User: The target is a HypC/HybG/HupF family hydrogenase formation chaperone from Bacillota.

Target sequence: MCLGVPGKILQIMEHGVARVDVDGNQTDISIKLTPEVELGQFVLIHAGFAMEIIDQEVAEETMYLLKELLQYEE

Starting antibody Fv, numbered sequentially along each chain: VH: EVTLKESGPALVKPTQTLTLTCTFSGFSLSTSVYKFGWIRQPPGKALEWLANIYFVDVKIYNPSLKNRLTISKDTSKNQVVLTMTNMDPVDTATYYCARSTMKGINVWGQGTMVTVSS VL: DIQMTQSPSSLSASVGDRVTITCLASEDIDNYLAWYQQKPGKAPKLLIYAADRLQSGVPSRFSGSGSGTDYTLTISSLQPEDFATYYCQQYYRLPWTFGGGTKVEIK

Co-folded model of the target and the binder:
Amino acid sequence: MCLGVPGKILQIMEHGVARVDVDGNQTDISIKLTPEVELGQFVLIHAGFAMEIIDQEVAEETMYLLKELLQYEE
Amino acid sequence: EVTLKESGPALVKPTQTLTLTCTFSGFSLSTSVYKFGWIRQPPGKALEWLANIYFVDVKIYNPSLKNRLTISKDTSKNQVVLTMTNMDPVDTATYYCARSTMKGINVWGQGTMVTVSS
Amino acid sequence: DIQMTQSPSSLSASVGDRVTITCLASEDIDNYLAWYQQKPGKAPKLLIYAADRLQSGVPSRFSGSGSGTDYTLTISSLQPEDFATYYCQQYYRLPWTFGGGTKVEIK
């Protein structure tokens, strides 16, 4: 199982698309699997989809773990 | 409130394999974001990090010991297991399991003393 | 690997003294620094994380400061229960590394 990337919902757009902030970078993802998500909530992103709505603490911890793992592999 | 308890042998002979088990309470491996690991401390000496295991089943080892260490988890038993091969008297230490977050190592087990001698 | 150099290795102090312990990292660790207290026969206990954040339940006489490579633990007024060994630790990058420790003894 791959580690999801946390992102904060910045804008909810038409056709099940949302703009998210991922560590200071903006990108667009599908929210078709989590259509109930709201502005300012955090999600785990995998393969361009929001897979799960998470709280802020979980998002911060997940980002920290991702950065740790990426540094180790480099 | 999370608690950790190490279990395993107090005495191991040189060349044998050490197996240590860390059992968790107040926490579920099946439903949480987590990072658990093992740290050892030889008598009167500094702490040394050994290995981490992550909720996504990623395993990272101290490079100095990588070929001797295996870390695994059993979510049904709420356990993390460390195996260390080819034990030597210099591996005599107290072994701690630990939970860590972006706030450092915030939960430690009580530790288990492992003596390696003939 | 990031080397953590802790000083002094030991010190003697009296109850009520201000105690300062220094930790130097071999490279910038961006405040990913923790301080632990360890009493004989016991597991380490987290005191400070993120260089200057007090862990829950830790008395306010403990404080951390510093940035970059230079970090300091301060005990503003030493208490009888503070005689212990103190360790710094970087958790910026694996492998995690610890300082050699500072033993604080009663004078």

Advisor: All structures and outcomes here are computed predictions, not assay measurements.

User: Are heavy-chain V33→Y and light-chain D52→S, Y92→A and W96→I likely to harm binding?

Advisor: No, they are predicted to be neutral, so the starting design remains the current lead. Heavy-chain position 33 shifts its packing from target E61 to T62. Light-chain I96 loses tryptophan's hydrogen bond to target E68, while heavy-chain K35 gains one to target Y64, perhaps compensating.

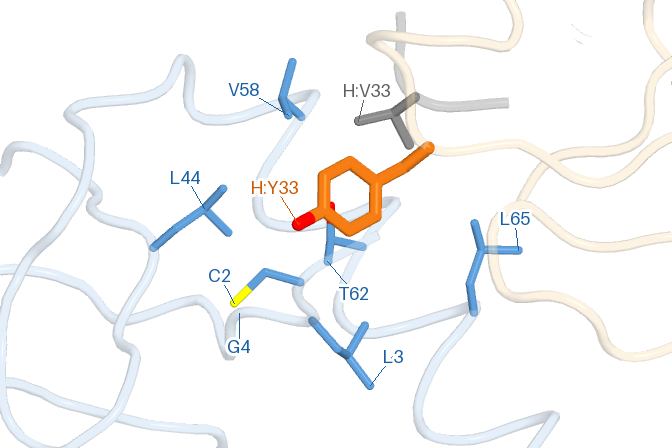
Heavy-chain V33→Y near target V58, T62 and L65, with the old side chain gray, the new orange and target residues blue. In every panel, a dashed line is a polar contact in that particular model; a bond that most other predictions lack is treated as absent in the text.

User: What happens to binding with heavy-chain V56→I, I60→V and S100→I, plus light-chain W96→I?

Advisor: Predicted binding stays level, and the swaps are dropped. Heavy-chain I56 still meets target L3, while the shorter heavy-chain V60 keeps target Y72 but loses L69. The light-chain W96 hydrogen bond again looks dispensable.

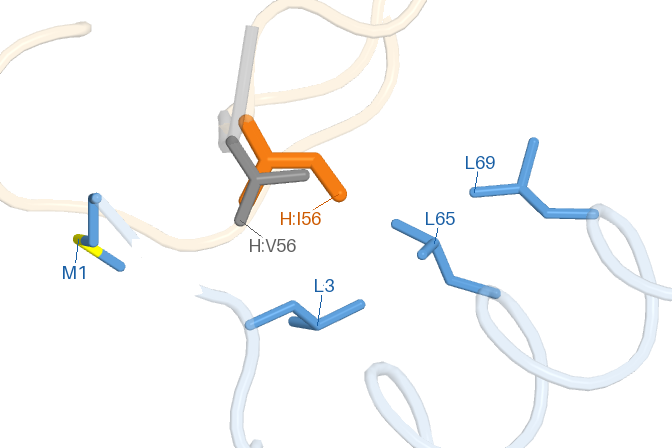
Heavy-chain V56→I near target L3, L65 and L69.

User: Should heavy-chain V56→R and M102→N with light-chain R93→V and L94→Y enhance or reduce affinity?

Advisor: They are expected to reduce it greatly. The variant cannot be placed reliably, so its contacts are unknown. Polar replacements may spoil the packing of heavy-chain V56 against target L3 and heavy-chain M102 against target Y64.

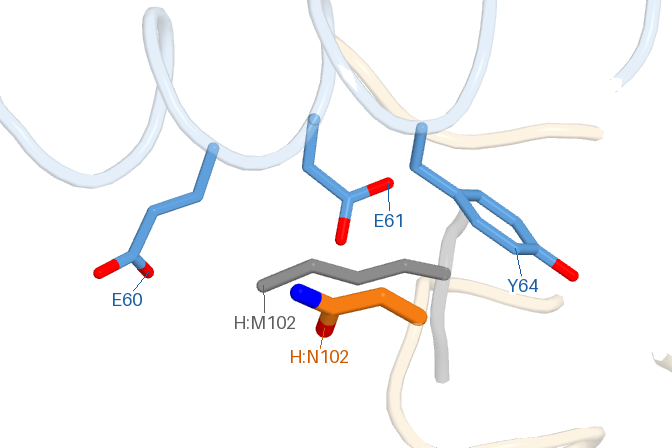
Heavy-chain M102→N near target E60, E61 and Y64.

User: Does a variant with heavy-chain V33→I, Y34→F, F55→Y and M102→R match, exceed or fall short of the current lead's binding?

Advisor: It exceeds it in the prediction and becomes the current lead. Heavy-chain R102 keeps methionine's packing and backbone hydrogen bond while adding salt bridges to target E57, E60 and E61. A long, positive side chain suits this acidic stretch of helix, though the swap is not isolated. Heavy-chain I33 also gains target V58, while heavy-chain Y55 loses target L3.

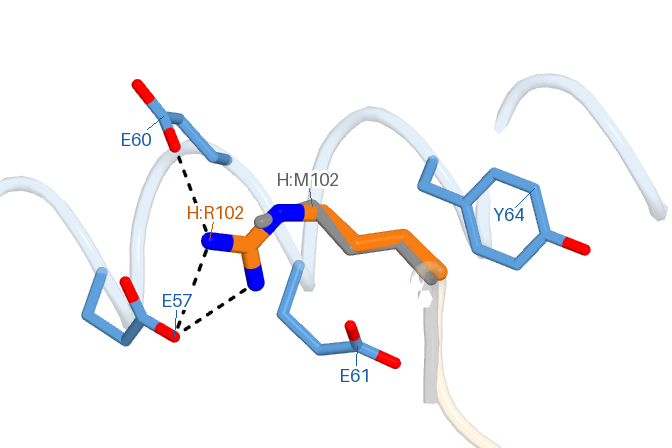
Heavy-chain M102→R near target E57, E60, E61 and Y64.

User: Is the binder worse after heavy-chain S30→E, I33→V, Y55→N and T101→K?

Advisor: Yes, it is predicted to bind worse, with no dependable pose. Smaller side chains at heavy-chain 33 and 55 may give up packing against target V58 and L65.

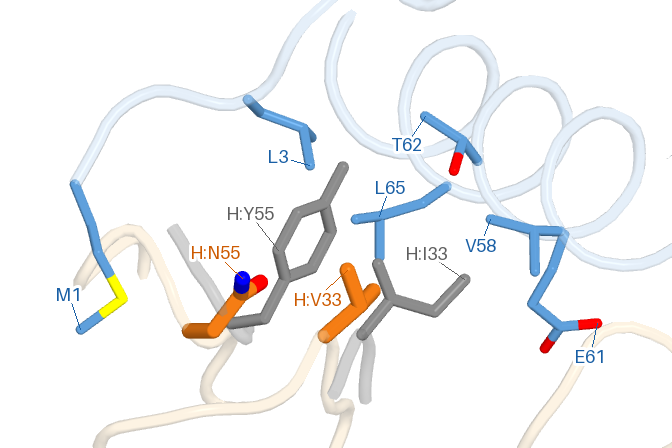
Heavy-chain I33→V and Y55→N near target V58, E61 and L65.

User: Would you expect light-chain Y92→G and W96→I to destabilise the complex?

Advisor: No, the modelled complex is stabilised, and both swaps are carried forward. Light-chain position 92 still only grazes target Q71, and position 96 loses its hydrogen bond. Elsewhere, heavy-chain K35 gains a hydrogen bond to target Y64, and heavy-chain Y54 gains packing against target E68. Removing bulky rings may let the heavy chain settle differently.

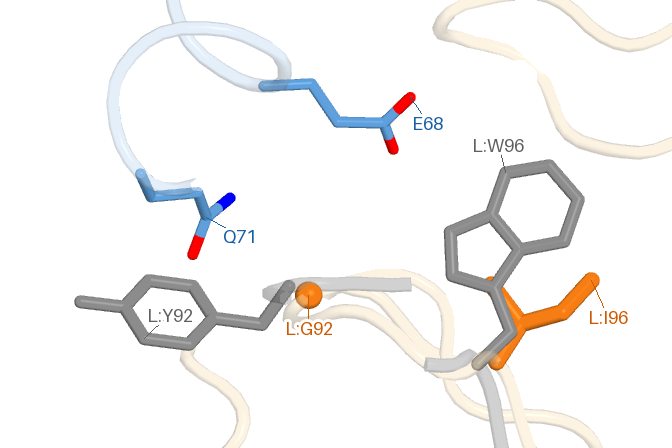
Light-chain Y92→G and W96→I near target E68 and Q71.

User: Are heavy-chain F34→I and Y55→P likely to be harmful?

Advisor: Yes, predicted binding is weaker. Heavy-chain P55 keeps target L65 and adds L3, but heavy-chain I34 loses a marginal touch on target L65, and the bond from heavy-chain K35 to target Y64 disappears. Proline's rigid backbone may reshape the loop unfavorably.

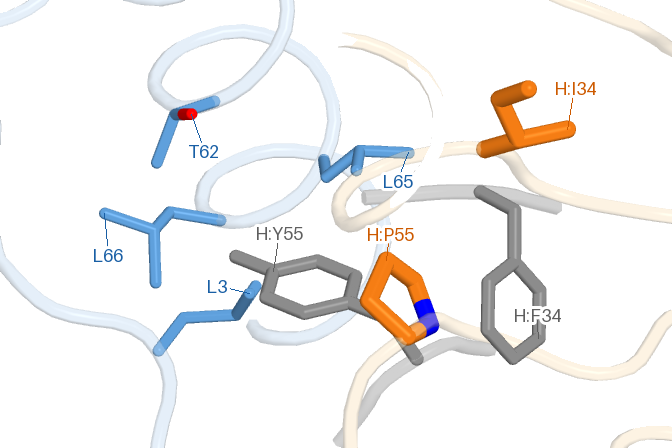
Heavy-chain Y55→P and F34→I near target L3, L65 and L66.

User: What happens with heavy-chain F34→Y, K35→R and I60→D, plus light-chain R93→K?

Advisor: Predicted binding deteriorates sharply, and no trustworthy pose emerges. Arginine may fit poorly where heavy-chain K35 forms a salt bridge with target E68, and aspartate puts a charge where heavy-chain I60 rests against target Y72.

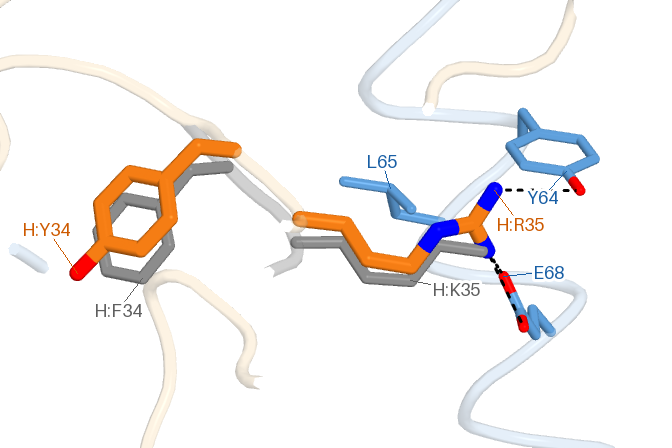
Heavy-chain K35→R and F34→Y near target Y64, L65 and E68.

User: Are heavy-chain T31→F, N52→D and Y54→F with light-chain Y91→N expected to enhance or reduce affinity?

Advisor: They are expected to reduce it greatly, leaving the pose uncertain. Phenylalanine lacks the hydroxyl that lets heavy-chain Y54 hydrogen-bond to target E68, and heavy-chain D52 might repel that glutamate. Neither effect is isolated.

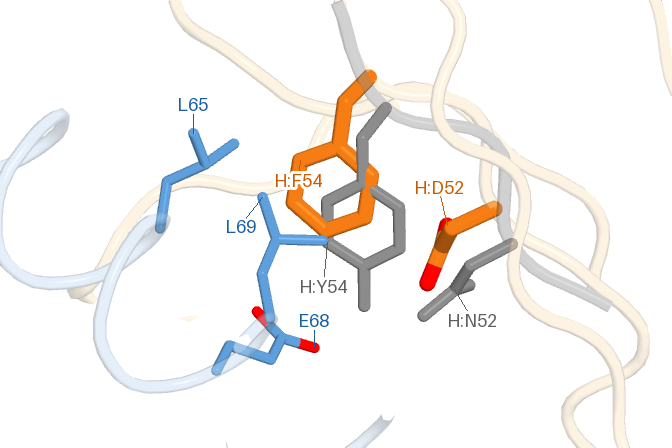
Heavy-chain Y54→F and N52→D near target L65, E68 and L69.

User: Does a variant with heavy-chain Y54→S and R102→I match, exceed or fall short of the current lead?

Advisor: Its predicted binding falls far short. Heavy-chain S54 keeps target L65 but loses E68 and L69. Heavy-chain I102 preserves the backbone hydrogen bond to target E61 and packing against Y64, but cannot form salt bridges. Both losses plausibly contribute.

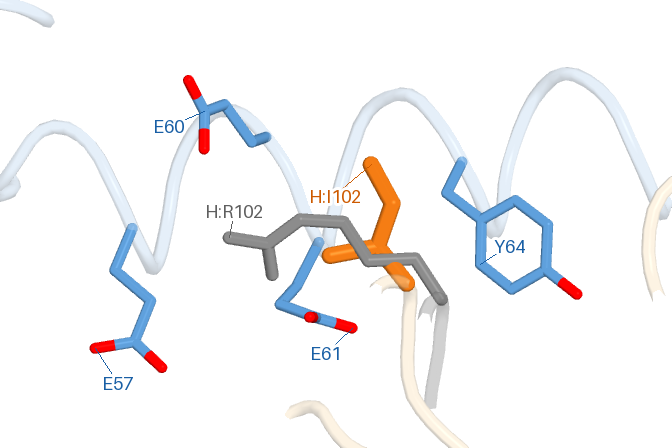
Heavy-chain R102→I near target E57, E60, E61 and Y64.

User: Is the binder worse after heavy-chain I60→L, T101→N and R102→H, plus light-chain Y91→V?

Advisor: Yes, it is predicted to bind far worse. There is no reliable structure to inspect, but a shorter, mostly uncharged histidine seems unlikely to replace arginine among the target's glutamates.

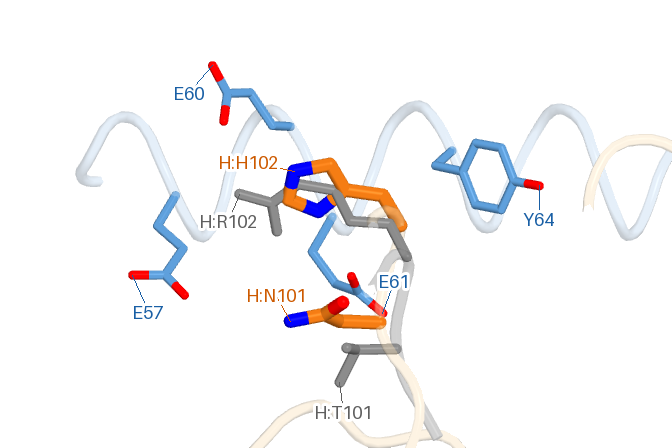
Heavy-chain R102→H and T101→N near target E57, E60 and E61.

User: Would heavy-chain S30→V and Y54→L with light-chain Y91→L and R93→L destabilise the complex?

Advisor: Yes, the modelled complex is destabilised. Heavy-chain L54 retains packing against target L65 and L69 but loses E68, hydrogen bond included. Light-chain L91 gains a backbone hydrogen bond to target Y64, apparently too little to compensate.

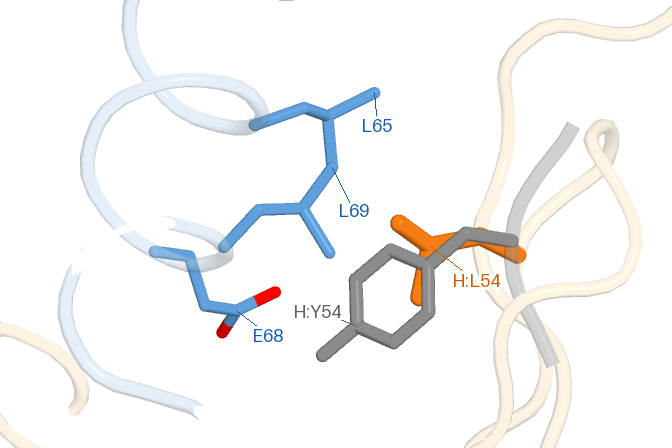
Heavy-chain Y54→L near target L65, E68 and L69.

User: Are heavy-chain N52→E, V56→I and N106→G with light-chain R93→K likely to harm binding?

Advisor: No, they are predicted to help, and this variant becomes the current lead. Heavy-chain I56 nestles against target L3 and L69, which valine only brushes, while the other new residues make no steady target contact. Better hydrophobic filling may contribute, but the same swap appears in an earlier neutral variant, so the cause is uncertain.

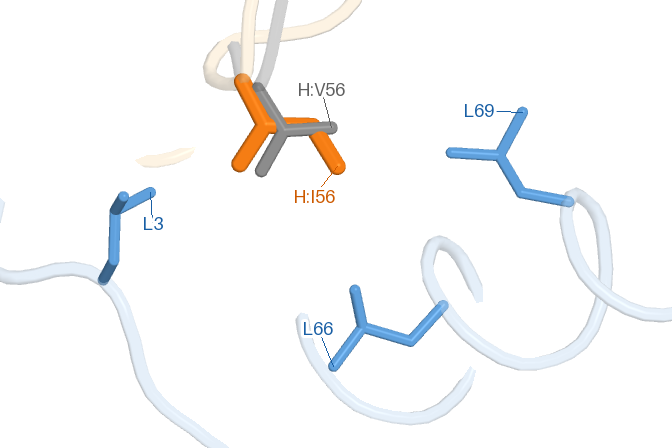
Heavy-chain V56→I near target L3, L66 and L69.

User: What happens with heavy-chain T101→N and light-chain Y32→V?

Advisor: Binding is predicted to deteriorate. Heavy-chain N101 still lies against target E61, but light-chain V32 hardly reaches target Y64, where tyrosine packs. Heavy-chain K103 also loses its salt bridge to target E57. Either loss could matter.

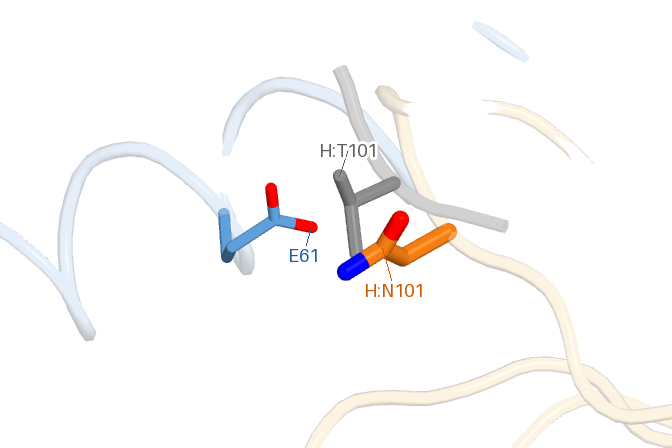
Heavy-chain T101→N beside target E61.

User: Should heavy-chain Y54→D and R102→V enhance or reduce affinity?

Advisor: A large reduction is expected, with no credible pose. Aspartate would bring a negative charge near target E68, while valine removes the positive charge facing target E57, E60 and E61. Both probably suit this acidic helix poorly.

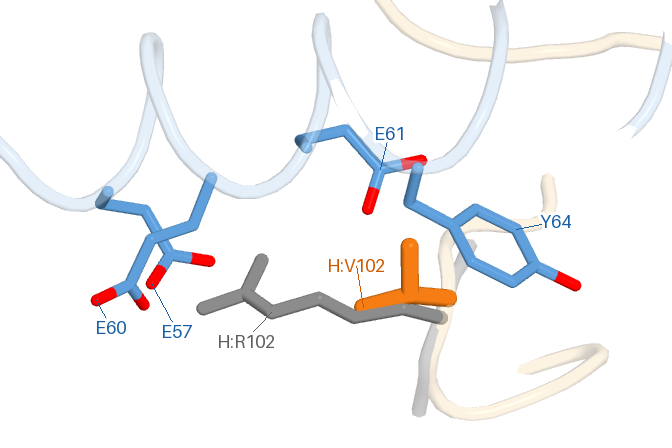
Heavy-chain R102→V, laid onto the earlier design's pose, near target E57, E60, E61 and Y64.

User: Does a variant with heavy-chain I33→V, F34→Y, I56→V and V58→A match, exceed or fall short of the current lead?

Advisor: It roughly matches it in predicted binding, so the current lead stays. Heavy-chain V33 keeps target M1 and trades E61 for T62, and heavy-chain A58 still reaches target L69. Heavy-chain V56 loosens against target L3 and L69, suggesting that isoleucine is not essential there.

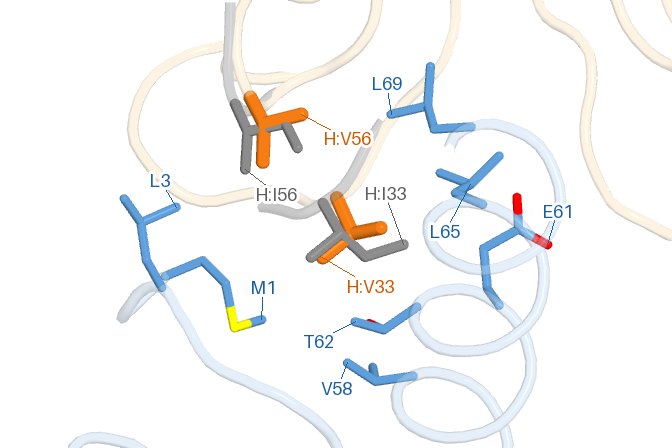
Heavy-chain I33→V and I56→V near target M1, L3, E61, T62 and L69.

User: Is the binder worse after heavy-chain I33→Y, Y55→F and K103→S, plus light-chain L94→G?

Advisor: Yes, it is predicted to bind far worse. Heavy-chain Y33 gains hydrogen bonds to the backbone of target C2 and G4, and heavy-chain F55 adds packing against target L3 and L69. However, heavy-chain S103 loses the salt bridge to target E57, and light-chain G94 gives up packing against target E68 and Y72. These losses may outweigh the gains.

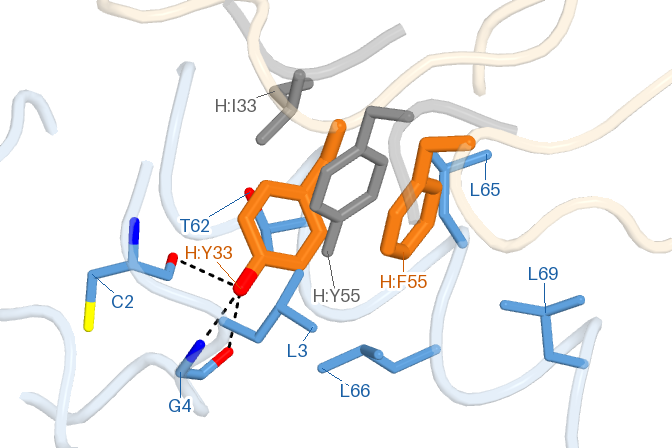
Heavy-chain I33→Y and Y55→F near target C2, L3, G4 and L65.

User: Which design is best overall, and what does this target want?

Advisor: The best carries heavy-chain V33→I, Y34→F, N52→E, F55→Y, V56→I, M102→R and N106→G, with light-chain Y92→G, R93→K and W96→I. It is predicted to bind far better than the start, with moderate confidence in its interface.

Final sequence: VH: EVTLKESGPALVKPTQTLTLTCTFSGFSLSTSIFKFGWIRQPPGKALEWLAEIYYIDVKIYNPSLKNRLTISKDTSKNQVVLTMTNMDPVDTATYYCARSTRKGIGVWGQGTMVTVSS VL: DIQMTQSPSSLSASVGDRVTITCLASEDIDNYLAWYQQKPGKAPKLLIYAADRLQSGVPSRFSGSGSGTDYTLTISSLQPEDFATYYCQQYGKLPITFGGGTKVEIK

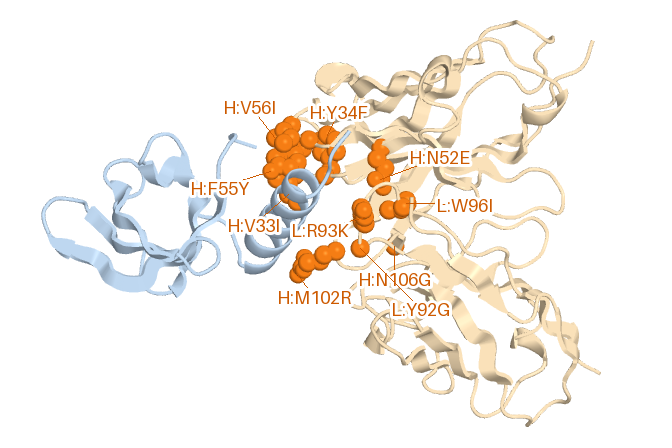
The whole final complex, with the target pale blue, the binder pale orange and side chains that differ from the start as orange spheres.

The predictions favor positive charge along the target's acidic helix: heavy-chain R102 facing target E57, E60 and E61, heavy-chain K103 facing target E57, and heavy-chain K35 facing target E68. They also favor tyrosine at heavy-chain 54, whose ring covers target L65 and L69 while its hydroxyl can bond to E68.

Around these, they favor hydrophobic or aromatic packing: heavy-chain Y55 against target L65, light-chain Y32 against target Y64, and heavy-chain I60 and light-chain L94 against target Y72. Smaller aliphatic residues appear tolerated at heavy-chain 33, 56, 58 and 60, and light-chain 92 and 96 need no large rings.

They argue against replacing heavy-chain Y54 or R102, removing the ring at heavy-chain 55, or putting charges at heavy-chain 56 and 60. Because every variant combines swaps, each of these preferences remains an inference.